Reading a nanobody interface through its mutations

The target is a bacterial protein containing a polymerase beta nucleotidyltransferase domain, and the binder is a nanobody.

Target sequence: MDALDVVLRELRPILQARRARAAYLIGSRARGTAHSTSDIDLIIVAESERPVVERFKDYLAAIVASPVGVDLLVYTPDEFDRMVAEKQPFLAHALDGAKLVYEG

Starting nanobody: QVQLVETGGGLVQPGGSLRLSCTASGFTKSIGTMTWYRQAPGKQRELVAVIFISFGIANYTDSVRGRFTISRDNTKNMVYLQMNSLKPEDTAVYYCNVNGASSWGQGTQVTVSS

In silico complex, binder last:
């Protein structure tokens, strides 16, 4: 079973339970330059009551289940929309070539 | 199983600097996320900084932003926390963590006192 399939299988019920707006695959796997052992890089757009530094904790089941490393960033819808409007450099680069893998 | 060893703590005057190191071993998969936590006496362990290895991006709690820098040595399985402009309220035992694992090392004591 492909590593991305494992992660998405574990991630989907969490995203549904938290009423996430979207999840994007980014980085080398989204751009098609990844090897089978490459990390899985994700941006999740969902409401959160946690400080940004702690939000990944809500998705630990998917991170732990992965056969490879997972980098998982969570932004609220308001934060995401503002960063897009401002052309925030990290997000603009990350979303270039991103693939939508979940839509709420 | 993952093993974590924190070093670099010590006694320092306010305004001083320390550099903490975390060596992580025993991995069966790649490292995606590394974090630093701290715990002061009588308080809950709190997250201080996180680095997302693939993105090369770091996030910090507000109380340390601008003073602490988390970084990684790609050639050694090591993560650092550079702590500048230290304050008495930074006094705590500092712990690192990898990929959100539930196991912890012994930590390293940082004491900021005149």
């Amino acid at each position: 079973m492909d590593a991305l399939d494992v992660v998405l299988r574990e991630l989907r019920p969490i995203l549904q339970a938290r009423r996430a707006r979207a999840a994007y695959l980014i980085g080398s796997r989204a751009r098609g330059t990844a090897h089978s052992t490459s990390d899985i890089d994700l941006i999740i757009v969902a409401e959160s009551e946690r400080p940004v530094v702690e939000r990944f904790k809500d998705y630990l089941a998917a991170i732990v289940a992965s056969p490879v490393g997972v980098d998982l960033l969570v932004y609220t819808p308001d934060e995401f929309d503002r960063m897009v409007a401002e052309k925030q450099p990290f997000l603009a680069h990350a979303l270039d070539g991103a693939k939508l893998v979940y839509e709420g | 199983q993952v093993q974590l060893v924190e070093t670099g703590g010590g006694l320092v005057q306010p305004g001083g600097s320390l550099r903490l190191s975390c060596t992580a071993s025993g991995f069966t998969k790649s490292i995606g996320t590394m974090t630093w936590y701290r715990q002061a006496p009588g308080k809950q362990r709190e997250l201080v900084a996180v680095i997302f290895i693939s993105f090369g991006i770091a996030n910090y709690t507000d109380s340390v932003r601008g003073r602490f820098t988390i970084s990684r040595d790609n050639t050694k399985n090591m993560v650092y926390l550079q702590m500048n402009s230290l304050k008495p309220e930074d006094t705590a035992v500092y712990y690192c963590n990898v990929n959100g694992a539930s196991s912890w090392g012994q930590g390293t004591q940082v004491t900021v006192s005149s």

The site of interest on the target spans strand residues D41 and V70 to L73, helical residues including V52, V53, F56, I63 and F90, and loop residues including D39 and S66 to G69. Numbering is sequential along each chain, with no antibody scheme. Every structure and binding outcome here comes from computation rather than experiment. Each step mutates the incumbent, the best design so far, and is compared with it.

We begin with G32→F/F55→L, in the binder's CDR1 and CDR2, which appears in the model to impair binding. Neither the start nor this variant has a reliable pose, so contacts cannot explain the result. The start remains the incumbent.

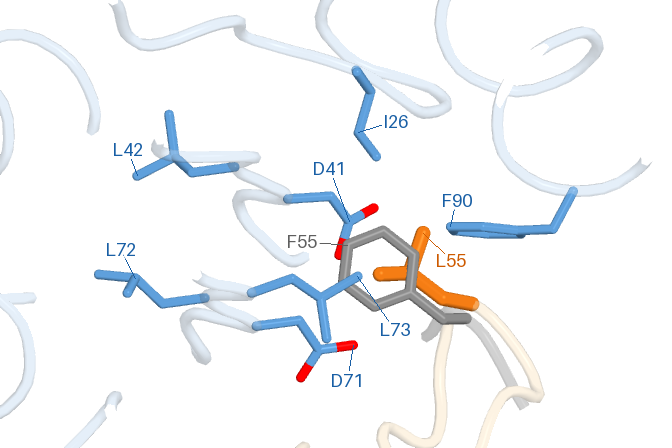
Binder F55→L near target D41, D71, L73 and F90, with the old side chain gray, the new one orange and target residues blue. In every panel, a dashed line is a polar contact in that particular model; only those that persist from model to model count as bonds in the text.

Next, F52→N/I57→W, both in CDR2, makes the nanobody a worse predicted binder. Again there is no trustworthy placement to interpret, and the pair is dropped.

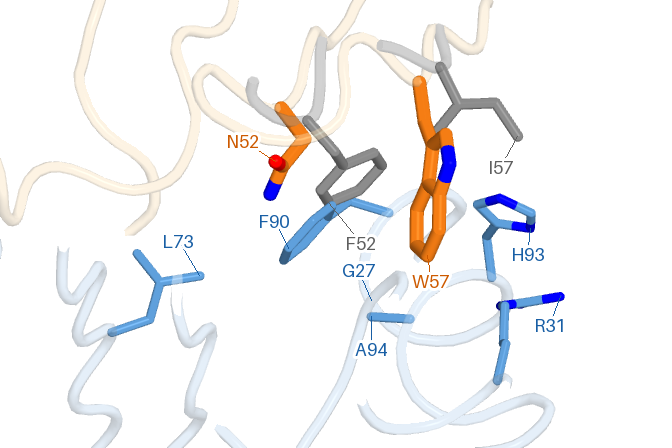
Binder F52→N/I57→W near target L73, F90 and H93, with the old binder laid onto the new pose.

If T33→V/F55→I is made, predicted binding is better. A credible pose now emerges. Binder I55 in CDR2 lies against target D41, D71, L73 and F90, with a backbone hydrogen bond to D71, while binder V33 in CDR1 only grazes target I63, V70 and D71. A branched hydrocarbon plausibly suits the leucine and phenylalanine, but neither mutation is tested alone. Both are carried forward.

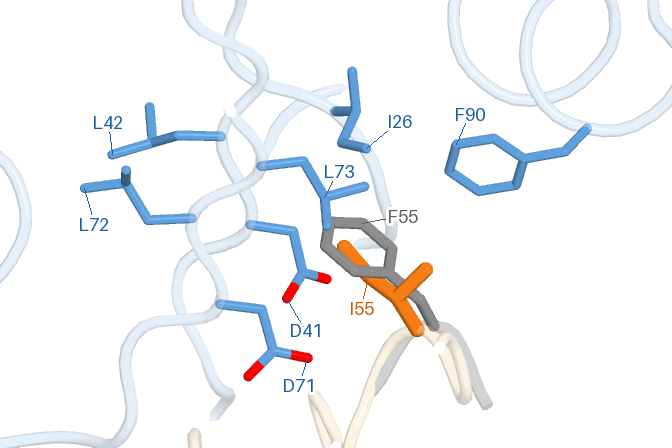
Binder F55→I among target D41, D71, L73 and F90.

Make S54→R/I55→K in CDR2, and predicted binding falls sharply. In the incumbent, binder S54 rests on target D39 and hydrogen bonds to D41 and, through backbone, to D71. The variant has no dependable pose. Positive charges might seem ideal beside three aspartates, but these long side chains probably fit poorly where serine and isoleucine sit. We keep the incumbent.

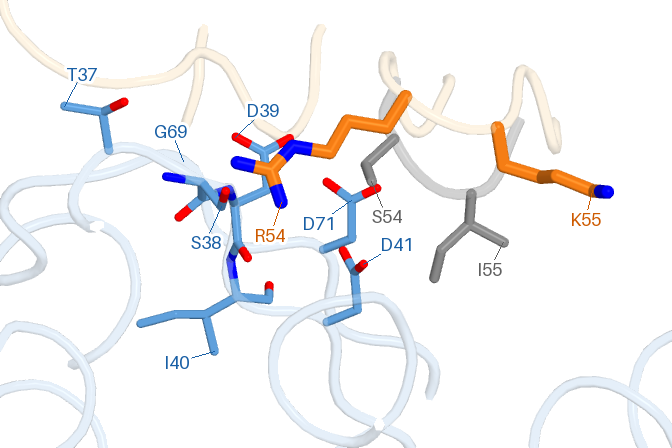
Binder S54→R/I55→K near target D39, D41 and D71, with the variant laid onto the earlier pose.

Introduced into the incumbent, V33→I produces a predicted gain. This CDR1 residue exchanges its glancing contacts for packing on target F56, so one extra carbon seems to bring the aromatic ring within reach. Elsewhere, binder framework residues Y37 and L47 meet target K57 and E54 respectively, and binder I53 gains a backbone hydrogen bond to target D71. The mutation is kept.

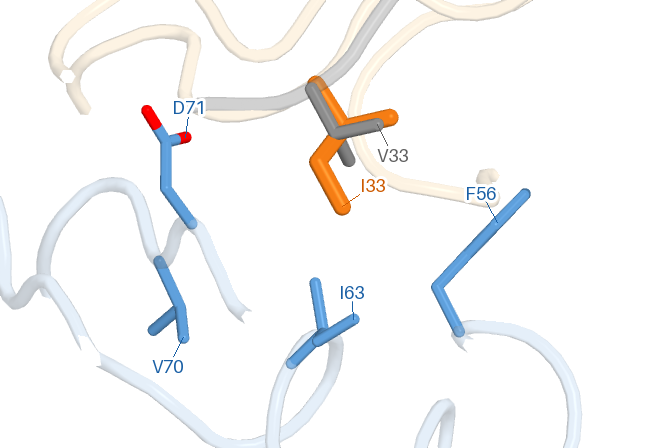
Binder V33→I with target F56, I63, V70 and D71.

For V50→F, the prediction is a far looser binder. The valine, in CDR2, packs against target V53 and F56, whereas the phenylalanine variant cannot be placed with confidence. The likely lesson is that this hydrophobic space has little spare room. Valine stays.

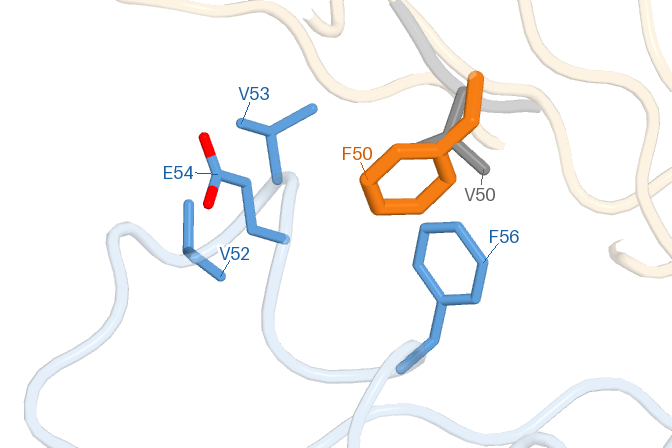
Binder V50→F near target V53 and F56, with the variant laid onto the earlier pose.

F52→N, now alone, appears to impair modelled binding severely. The binder's phenylalanine lies across target F56, D71 and L73, and with asparagine the pose becomes uncertain. A small polar amide presumably cannot replace that broad nonpolar surface, and the incumbent stands.

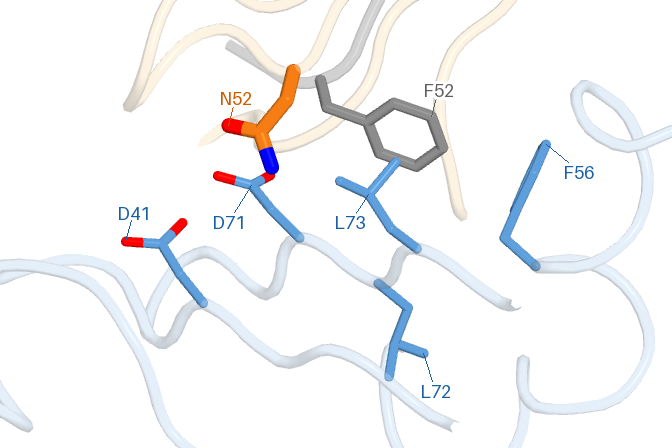
Binder F52→N near target F56, D71 and L73.

N59→I/A101→D makes the nanobody a better predicted binder. Binder position 59 in CDR2 touches target V52 and V53 both before and after, but isoleucine offers these valines a more compatible, nonpolar surface. Binder position 101 in CDR3 has no persistent contact in either form, and binder L47 leaves target E54. Position 59 is the likelier cause, though it is not isolated. Both mutations are adopted.

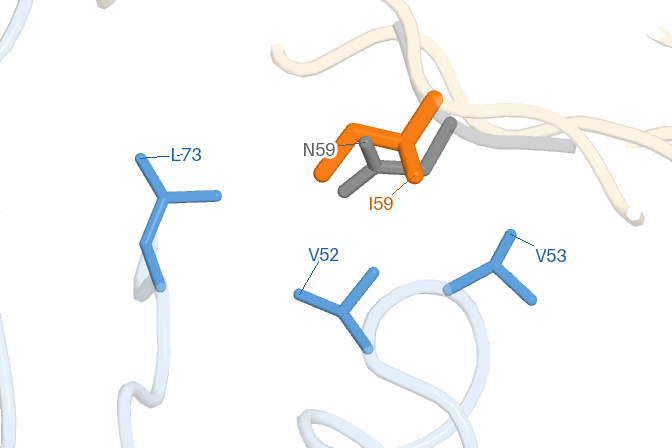
Binder N59→I with target V52, V53 and L73.

If G32→W/F52→R is made, predicted binding is much poorer. Binder G32 only skims target D39 and G69 to D71, and binder F52 rests on target D71 and L73. The variant has no convincing pose. Tryptophan may crowd the strand, or arginine may disrupt the packing on leucine, and we cannot separate the two. Neither is kept.

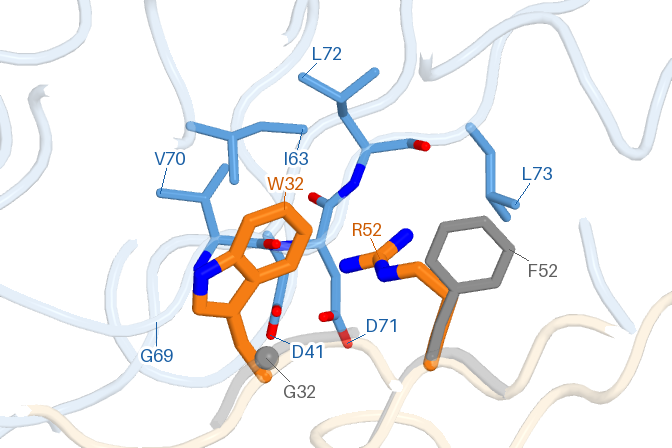
Binder G32→W/F52→R near target G69, D71 and L73, with the variant laid onto the earlier pose.

Make K29→S/I59→N, and predicted binding drops steeply. Binder K29 in CDR1 hydrogen bonds to the backbone of target I63, V64 and S66, and packs on P67 and V68. Lysine's amino group is well suited to the exposed carbonyls at a helix end. Serine keeps the packing but loses those bonds, while asparagine puts a polar group back against target V52 and V53. Both may contribute, and a new backbone bond from binder S30 to target G69 does not compensate. The incumbent holds.

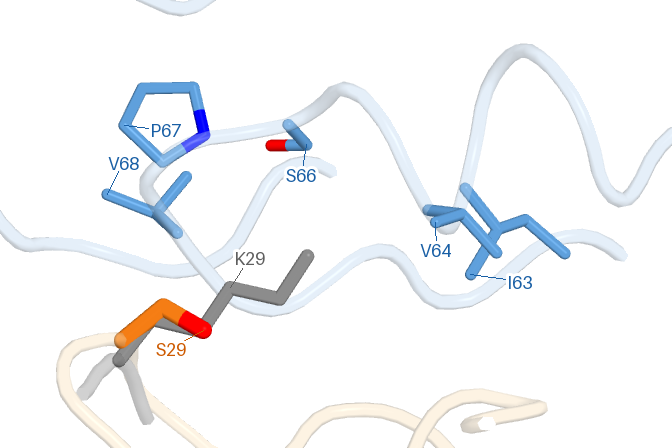
Binder K29→S with target I63, V64, S66, P67 and V68.

Introduced into the incumbent, I59→T produces a predicted loss. Threonine still touches target V53 but no longer reaches V52. This single mutation supports the inference that binder position 59 benefits from a larger nonpolar side chain, so isoleucine is retained.

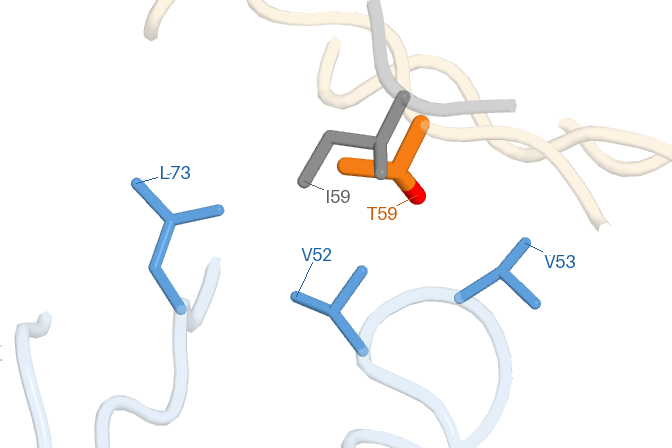
Binder I59→T with target V52, V53 and L73.

For F52→Y/I59→L, the prediction is a tighter binder. Tyrosine preserves the ring's packing on target D71 and L73 and adds a hydrogen bond to the backbone of L72. Leucine still covers target V52 and V53, and binder L47 gains contact with target E54 and K57. The added hydroxyl is an attractive explanation, but the credit belongs to the pair, which becomes the incumbent.

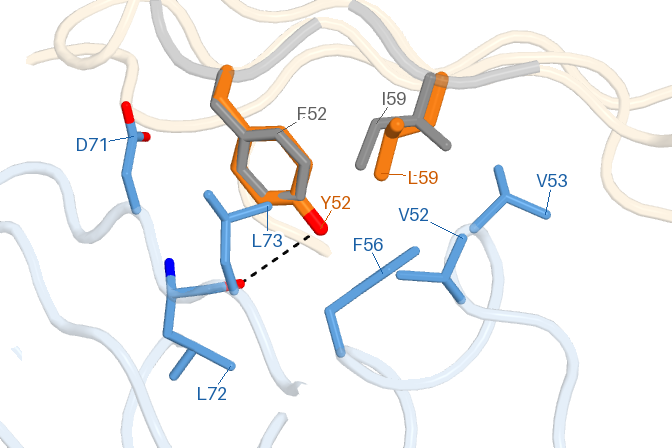
Binder F52→Y/I59→L with target V52, V53, D71, L72 and L73.

Y52→F/S54→L appears to impair modelled binding greatly. Phenylalanine picks up target F56 but gives up the bond to L72. Leucine packs on target D39, G69 and D71 and keeps the backbone bond, yet loses serine's bond to D41. Binder L47 also leaves target K57. Removing two hydroxyls and setting hydrocarbon among acids probably outweighs the extra packing, and the pair is discarded.

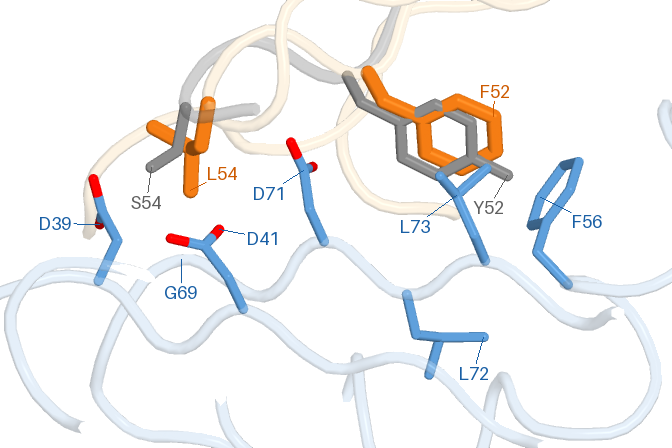
Binder Y52→F/S54→L with target D39, D41, F56, D71 and L72.

V50→Y/L59→M makes the nanobody a much worse predicted binder. Beyond valine's contact with target F56, tyrosine packs on target V53 and hydrogen bonds to its backbone. Methionine keeps target V53 but loses V52. Although binder I57 gains target L73, binder I53 loses its backbone bond to target D71 and binder I55 leaves target F90. A bulky residue at 50 may win local contacts while displacing the rest of CDR2. The incumbent is unchanged.

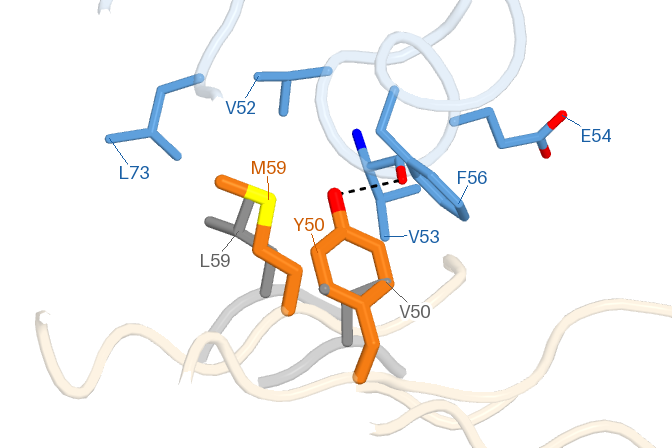
Binder V50→Y/L59→M with target V52, V53, F56 and L73.

If K29→I/V50→I is made, predicted binding is far poorer. Binder I29 touches only target P67, and all of lysine's hydrogen bonds disappear. Binder I50 adds target V53 to its contact with F56, but binder L47 loses target E54 and K57, and binder I53 loses its bond to target D71. The missing lysine is a natural suspect, although extra bulk at 50 may also matter. Neither is adopted.

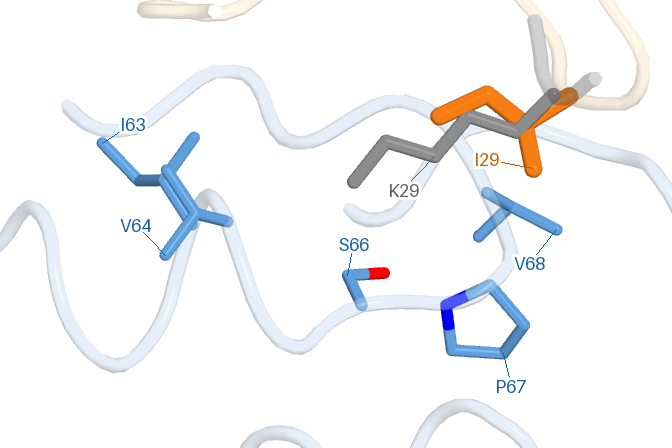
Binder K29→I with target I63, V64, S66, P67 and V68.

Make L59→F, and predicted binding stays about the same. The ring keeps target V52 and V53 and adds L73, which binder I57 now also touches. The position evidently accommodates an aromatic, but more contact need not mean a better prediction. Leucine remains.

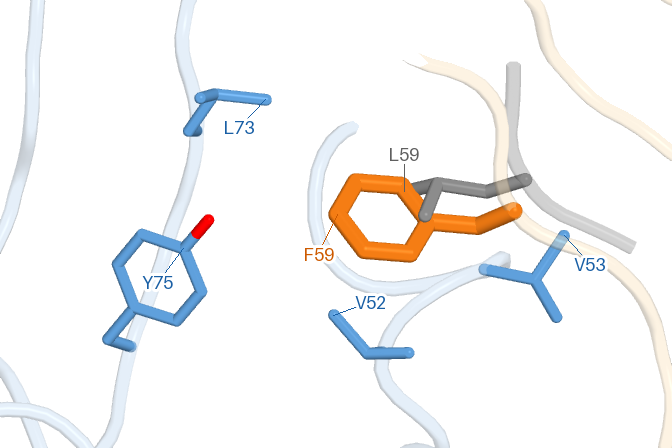
Binder L59→F with target V52, V53, L73 and Y75.

The best design overall is therefore the incumbent established by F52→Y/I59→L. It differs from the start by T33→I/F52→Y/F55→I/N59→L/A101→D, has a confidently modelled interface, and is predicted to bind far better.

Final nanobody: QVQLVETGGGLVQPGGSLRLSCTASGFTKSIGIMTWYRQAPGKQRELVAVIYISIGIALYTDSVRGRFTISRDNTKNMVYLQMNSLKPEDTAVYYCNVNGDSSWGQGTQVTVSS

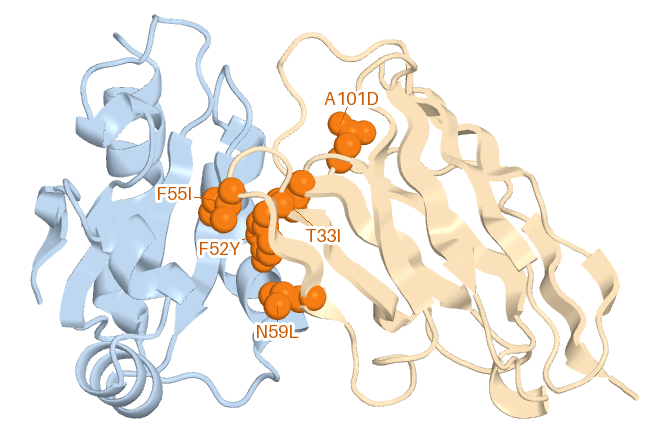
The final complex, with the target pale blue, the binder pale orange and side chains that differ from the start as orange spheres.

What does this target want? On its helical surface, the predictions favor nonpolar packing: binder I33, T35, L47 and a compact V50 around target F56, and leucine, isoleucine or phenylalanine at binder position 59 over target V52 and V53. Along the strand, they favor an aromatic at binder 52, with tyrosine able to bond to target L72, backbone bonds from binder 53 to 55 to target D71, and isoleucines at binder 55 and 57 against target F90. The polar anchors are binder S54 at target D41, binder S30 at target D39 and G69, and binder K29 at the backbone of target I63, V64 and S66.

The predictions disfavor a large ring at binder 50, asparagine at 52 and threonine at 59. From paired mutations only, they also argue against replacing binder K29 or S54, enlarging G32, or putting positive charges at 52, 54 and 55 simply because the target has aspartates nearby.